Designing a Minibinder Against a Flavodoxin Family Protein

The starting design was a helical minibinder of 65 residues, modelled against the last helix and C-terminal tail of a flavodoxin family protein from Alphaproteobacteria.

Target sequence: MKRLLIIHHSMTDGTRQMGQAALEGAMGESNIAVAGMHAAETSAEDLLESDGYIFATPENLASMAGVMKDFFDRCYYPLLDQIQGRPYATQTPEAIAAPKTISTADLARCHELGAAFAAGLTAGIF

Starting design: DPNLSVKERKEFFKKEYKKSKLSPDEFVDLWLGFGFRGIKTLENSVEALSELFPDVDVEEYARRR

A model of the two together, with the target as the first chain:
Amino acid sequence: MKRLLIIHHSMTDGTRQMGQAALEGAMGESNIAVAGMHAAETSAEDLLESDGYIFATPENLASMAGVMKDFFDRCYYPLLDQIQGRPYATQTPEAIAAPKTISTADLARCHELGAAFAAGLTAGIF
Amino acid sequence: DPNLSVKERKEFFKKEYKKSKLSPDEFVDLWLGFGFRGIKTLENSVEALSELFPDVDVEEYARRR
């Protein structure tokens, strides 16, 4: 069974909604384990156990970059030789530049990304 | 699976496209341009998508990576 990890750090409801939409999209696939996890609580072992990653990060670089940067420095880069080549996606830029209200279209795109990623992992596309 | 043929990838993408509400360009952008990194056998996926969507410049989306 393939495992998909969605790693987020949200300063706002909109970014959290985007991560949740991707999780719900991925959960539509029946033969995959999907989990959402806050970046501060994500360990190297969580990455090693997962076959693919979605990095859900807002573009408020001052505060969000600190937490997400800490995650990458602590977990991702030290494991690079072991997880290099595992598929990943990001879901960030337009929502961060947008007003505080996330549109229905934004959420639909996030849901489609999650569903497509889960289907692709299950089918071995990556 | 790195061993998936162009034909097998084409069948996968055809099935996924039918489930989506995306245009051909939006679908190709999702798989090649916007979202996914770390894809080991990208060339077979580019070929499969090119066959499914001959009116889409699939190579342009692949170059954005």

The binder's Leu4, Arg9, Phe12 and Phe13 gathered around target Ile125. Its Leu30, Trp31 and Phe36 covered the nonpolar helix face around target Ala116, while its Arg37 made a backbone hydrogen bond with target Tyr88. All structures and binding outcomes described here were predicted by a computer model, not measured.

Round 1. Leu30Gly removed a side chain in the binder's second helix that rested on target Leu113 and Ala116. Predicted binding was weaker, and the starting design remained the baseline. Glycine made no lasting contact, so lost hydrophobic packing, and perhaps a less stable helix, probably accounted for the drop.

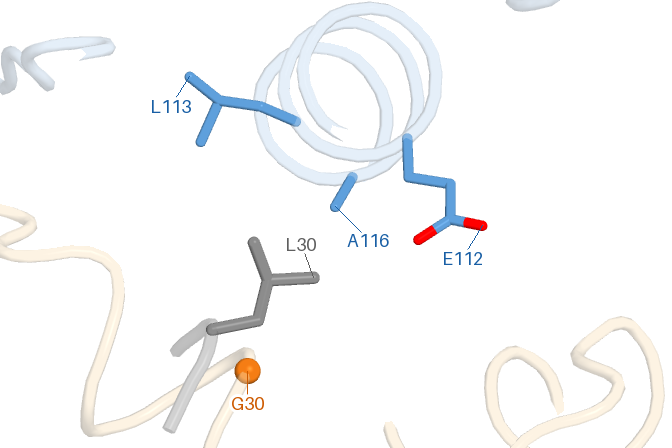
Leu30Gly is shown with the old side chain in gray, the new residue in orange, and target Glu112, Leu113 and Ala116 in blue. These views use one predicted model apiece and draw its polar contacts as dashes; the text goes by what most predictions agree on, which may be fewer bonds.

Round 2. Phe12His changed a ring in the first helix that lay across target Ala119, Gly120, Ala123 and Ile125. The variant was predicted to bind far more weakly and was discarded. It could not be placed reliably on the target, suggesting that histidine was too polar for this patch.

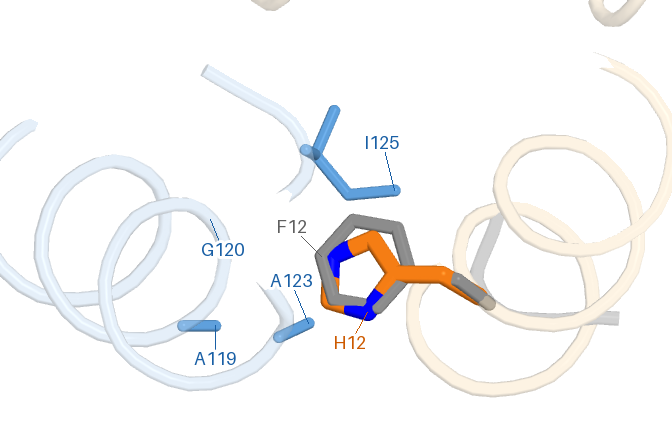
Phe12His is shown beside target Ala119, Gly120, Ala123 and Ile125.

Round 3. Phe12Asp replaced the same ring, on the same patch, with a short acidic side chain. Predicted binding was again far weaker, so phenylalanine stayed. No dependable pose emerged, probably because burying a charge among nonpolar groups is costly.

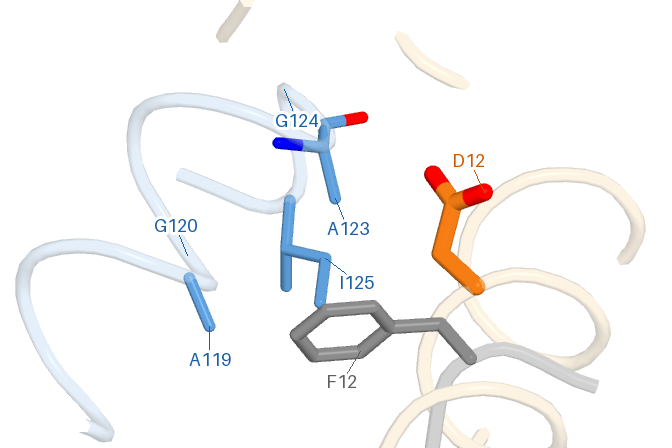
Phe12Asp appears with target Ala119, Gly120, Ala123 and Ile125.

Round 4. Leu4Gln altered a residue in the binder's N-terminal loop that touched target Gly124 and Ile125. Predicted binding was stronger, and this variant became the baseline. The glutamine hydrogen bonded to the backbone of target Ala123, plausibly satisfying an exposed carbonyl at the helix end. Elsewhere, binder Arg37 stopped packing against target Tyr88, and binder Phe34 settled onto target Ala116, Phe117 and Phe126, which may also have helped.

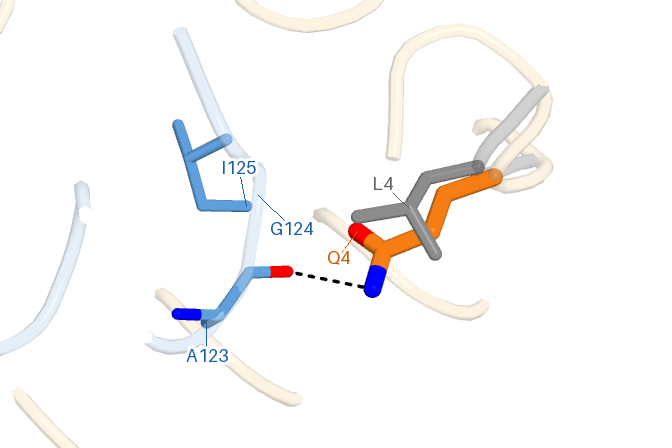
Leu4Gln is drawn beside target Ala123, Gly124 and Ile125.

Round 5. Phe34Met exchanged a loop residue that, in the new baseline, contacted target Ala89, Leu113, Ala116, Phe117 and Phe126. Predicted binding was essentially unchanged, and the edit was not kept. Methionine still reached Ala116, Phe117 and Phe126, its flexible nonpolar chain apparently covering enough of the site.

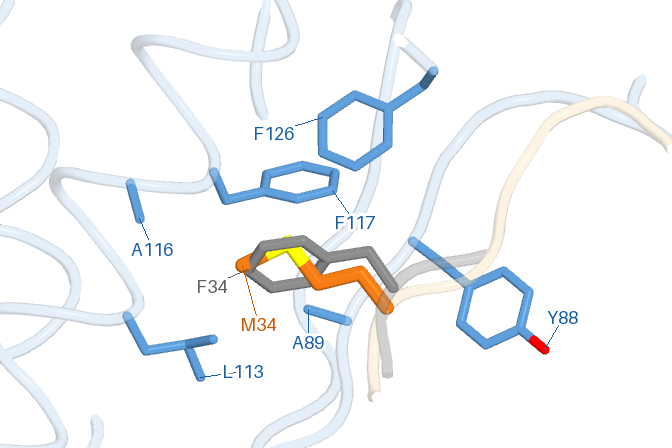
Phe34Met is shown among target Ala89, Leu113, Ala116, Phe117 and Phe126.

Round 6. Phe34Ala cut the ring in that hydrophobic site back to a methyl group. Computed binding stayed about level, and the baseline stood. Alanine only grazed target Arg109, and the binder shifted, losing hydrogen bonds to the target backbone. However, binder Phe36 moved onto target Ala89, Leu113 and Ala116, probably compensating for the missing ring.

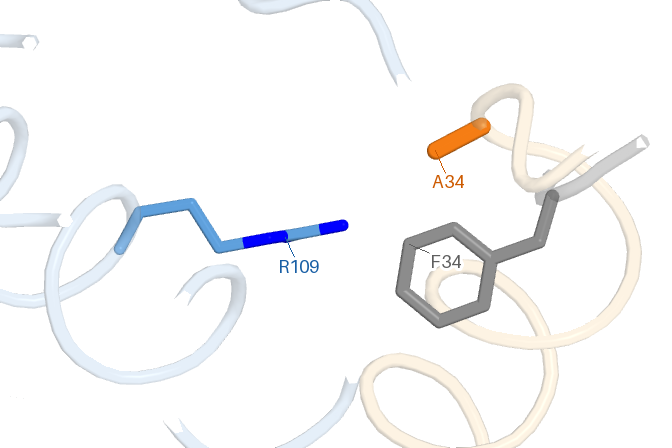
Phe34Ala appears near target Arg109, with the old binder laid onto the new pose.

Round 7. Phe34Val put a short, branched side chain in place of the same ring. This time predicted binding weakened, and the edit was dropped. Valine reached only target Phe117 and Phe126. It may have filled the site poorly without prompting the rearrangement seen with alanine.

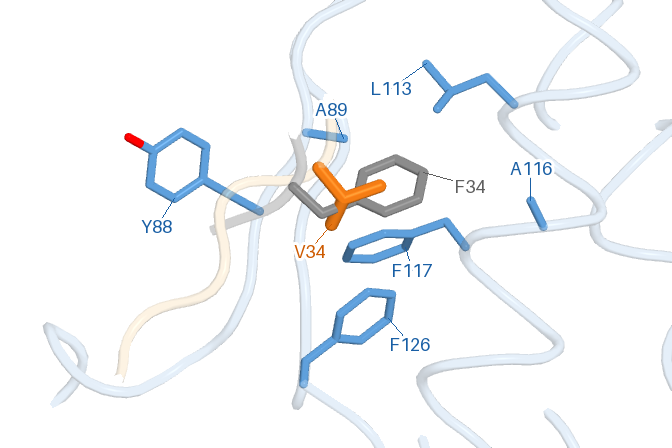
Phe34Val is drawn among target Ala89, Leu113, Ala116, Phe117 and Phe126.

Round 8. Arg37Val replaced a loop arginine that lay near target Lys2 and met target Phe126 through packing and a backbone hydrogen bond. Weaker predicted binding left the baseline in place. In a shifted pose, valine touched target Tyr76, Ile83 and Gln84 and paired with the backbone of Gly85 and Arg86. These contacts apparently did not repay what binder Asp1, Gln4 and Thr41 lost at the target's C-terminal end.

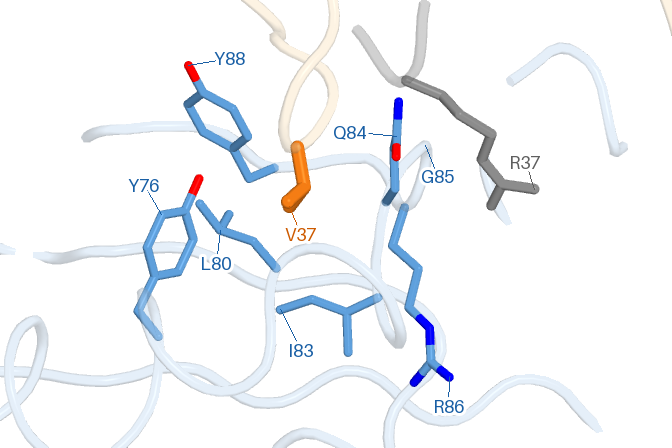
Arg37Val is shown with target Tyr76 and Ile83 through Arg86, with the old binder laid onto the new pose.

Round 9. Phe12Leu substituted an aliphatic side chain for the ring over target Ala119, Gly120, Ala123 and Ile125. Predicted binding was comparable, and phenylalanine was retained. Leucine held Ala123 and Ile125 while binder Glu16 reached Ala119, although binder Asp1 and Gln4 lost their hydrogen bonds. Hydrophobicity thus seemed to matter more here than aromaticity.

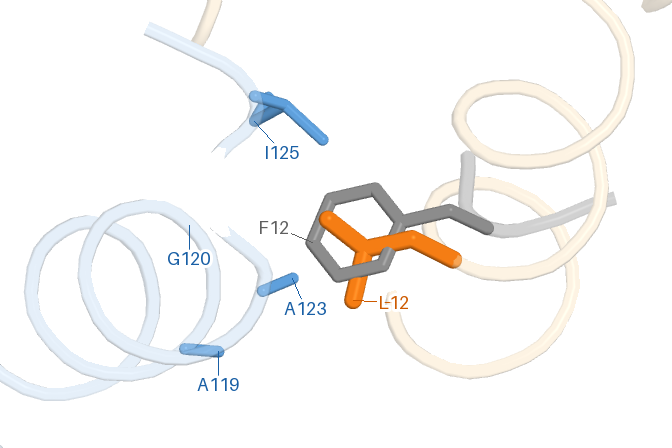
Phe12Leu appears beside target Ala119, Gly120, Ala123 and Ile125.

Round 10. Ser20Asp changed a loop serine that just brushed target Glu112. Predicted binding became far weaker, and the edit was rejected. The variant had no trustworthy pose. Repulsion from Glu112 or a disturbed binder loop was plausible, but so light a contact hardly explained so large a loss.

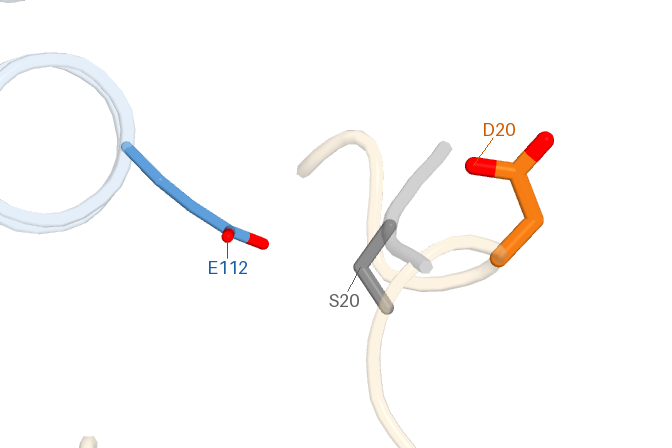
Ser20Asp is shown near target Glu112, with the variant laid onto the baseline pose.

Round 11. Arg9Ala shortened a residue in the first helix that lay against target Ile125 and hydrogen bonded to its backbone. The prediction was for much weaker binding, so arginine stayed. Alanine scarcely reached Ile125, the pose moved, and binder Asp1, Gln4 and Trp31 lost contacts. Arginine probably anchored the target's tail by combining a long aliphatic stem with a hydrogen-bonding tip.

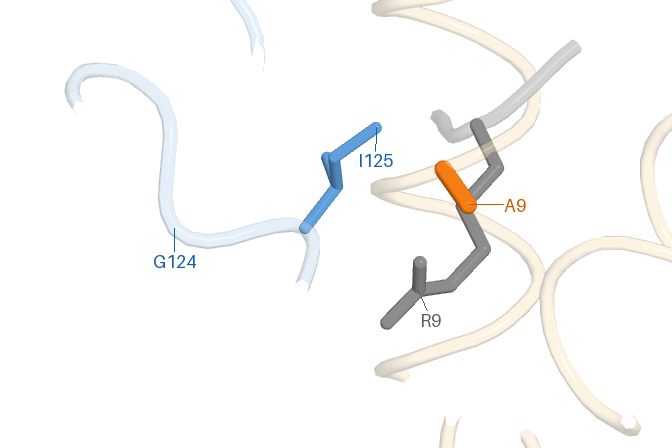
Arg9Ala is drawn beside target Gly124 and Ile125.

Round 12. Phe34Trp enlarged the ring that sat among target Ala89, Leu113, Ala116, Phe117 and Phe126. Binding was predicted to be weaker, and the baseline held. Tryptophan lay instead against target Pro93, Arg109 and Leu113, while the pose shifted and the loop's backbone pairing changed. The indole was probably too bulky for the original fit.

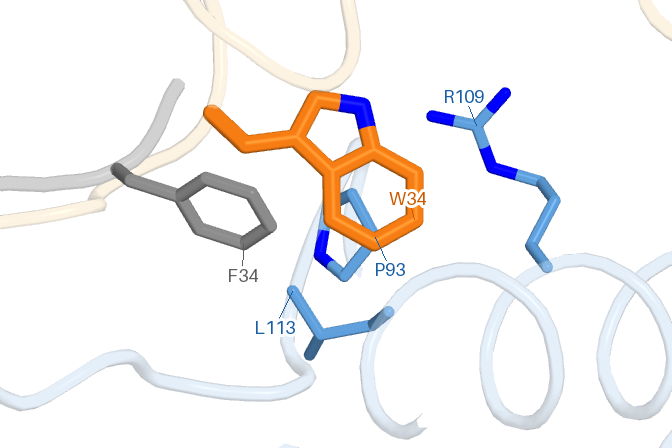
Phe34Trp appears with target Pro93, Arg109 and Leu113, with the old binder laid onto the new pose.

Round 13. Arg37Gly removed the side chain that rested on target Phe126 near Lys2. Predicted binding strengthened, and the edit joined Leu4Gln in the baseline. Glycine preserved the backbone hydrogen bond with Phe126 while removing a positive charge near the lysine. Because valine had also removed that charge, glycine's small size or backbone freedom probably mattered too.

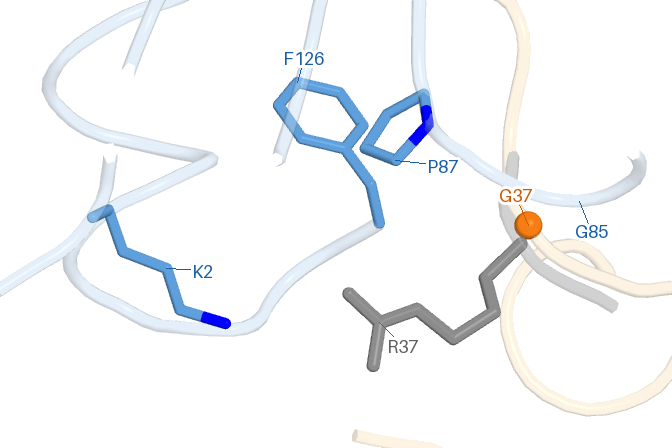
Arg37Gly is shown with target Lys2, Gly85, Pro87 and Phe126.

Round 14. Thr41Ala trimmed a residue in the third helix that touched target Phe126 and hydrogen bonded to its backbone. Little changed in predicted binding, and threonine was kept. Alanine maintained the packing without the hydrogen bond, suggesting that this bond contributed little.

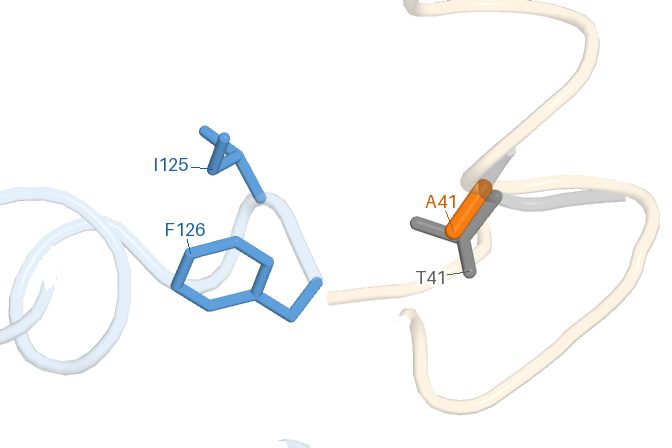
Thr41Ala is drawn beside target Ile125 and Phe126.

Round 15. Lys21Thr altered a loop residue with no persistent target contact. Predicted binding remained similar, so the edit was not carried forward. Threonine lightly touched target Glu112, binder Ser20 hydrogen bonded to that glutamate, and binder Glu26 formed a salt bridge with target Arg109. Losing the hydrogen bonds from binder Asp1 and Gln4 may have offset these gains.

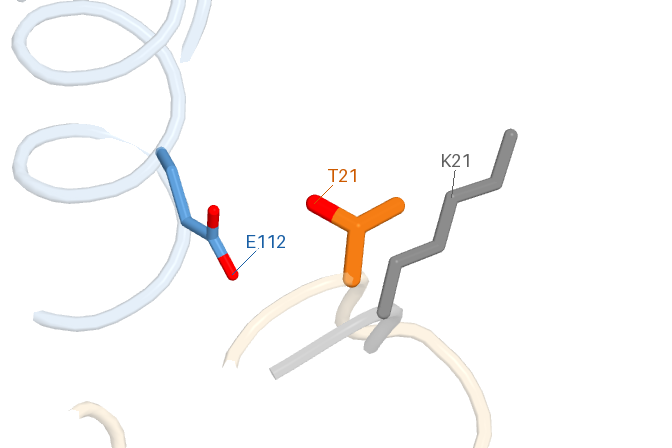
Lys21Thr appears near target Glu112.

Round 16. Trp31His replaced the indole in the second helix that spanned target Ala116, Gly120 and Phe126. Far weaker binding was predicted, and tryptophan stayed. Histidine reached only Ala116, and binder Asp1 and Gln4 lost their hydrogen bonds. The smaller, more polar ring probably could not fill the space over Gly120.

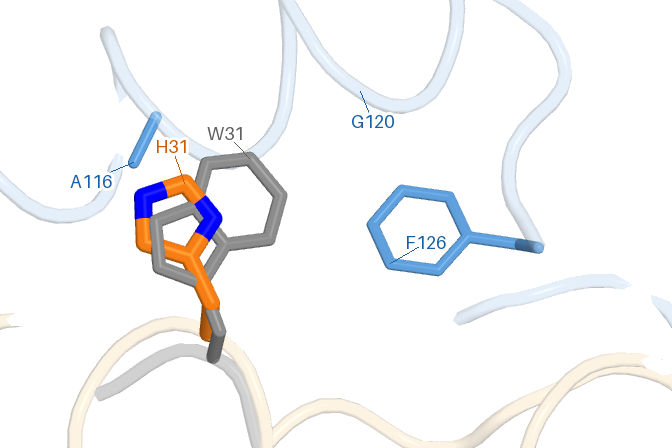
Trp31His is shown against target Ala116, Gly120 and Phe126.

The best design carried Leu4Gln and Arg37Gly. Its predicted binding was far stronger than that of the starting design, and its interface was modelled with confidence.

Final design: DPNQSVKERKEFFKKEYKKSKLSPDEFVDLWLGFGFGGIKTLENSVEALSELFPDVDVEEYARRR

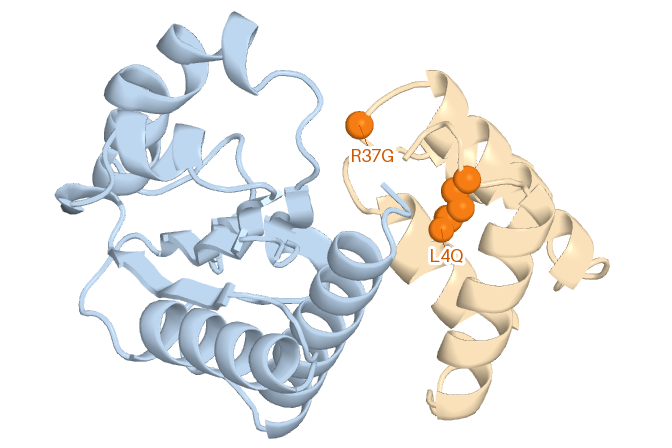
The final complex is shown with the target in pale blue, the binder in pale orange, and Leu4Gln and Arg37Gly as orange spheres.

Overall, the predictions favored a binder that covered the target's last helix with nonpolar side chains and hydrogen bonded to the backbone at its C-terminal end. On the binder, that meant tryptophan at position 31, phenylalanine or leucine at 12, and leucine at 30, together with arginine at 9, glutamine at 4 and glycine at 37. Position 34 suited phenylalanine or methionine, and tolerated alanine with a change of pose. The changes to avoid, by these predictions, were polar or charged residues at 12, smaller side chains at 9, 30 or 31, aspartate at 20, valine at 34 or 37, and tryptophan at 34.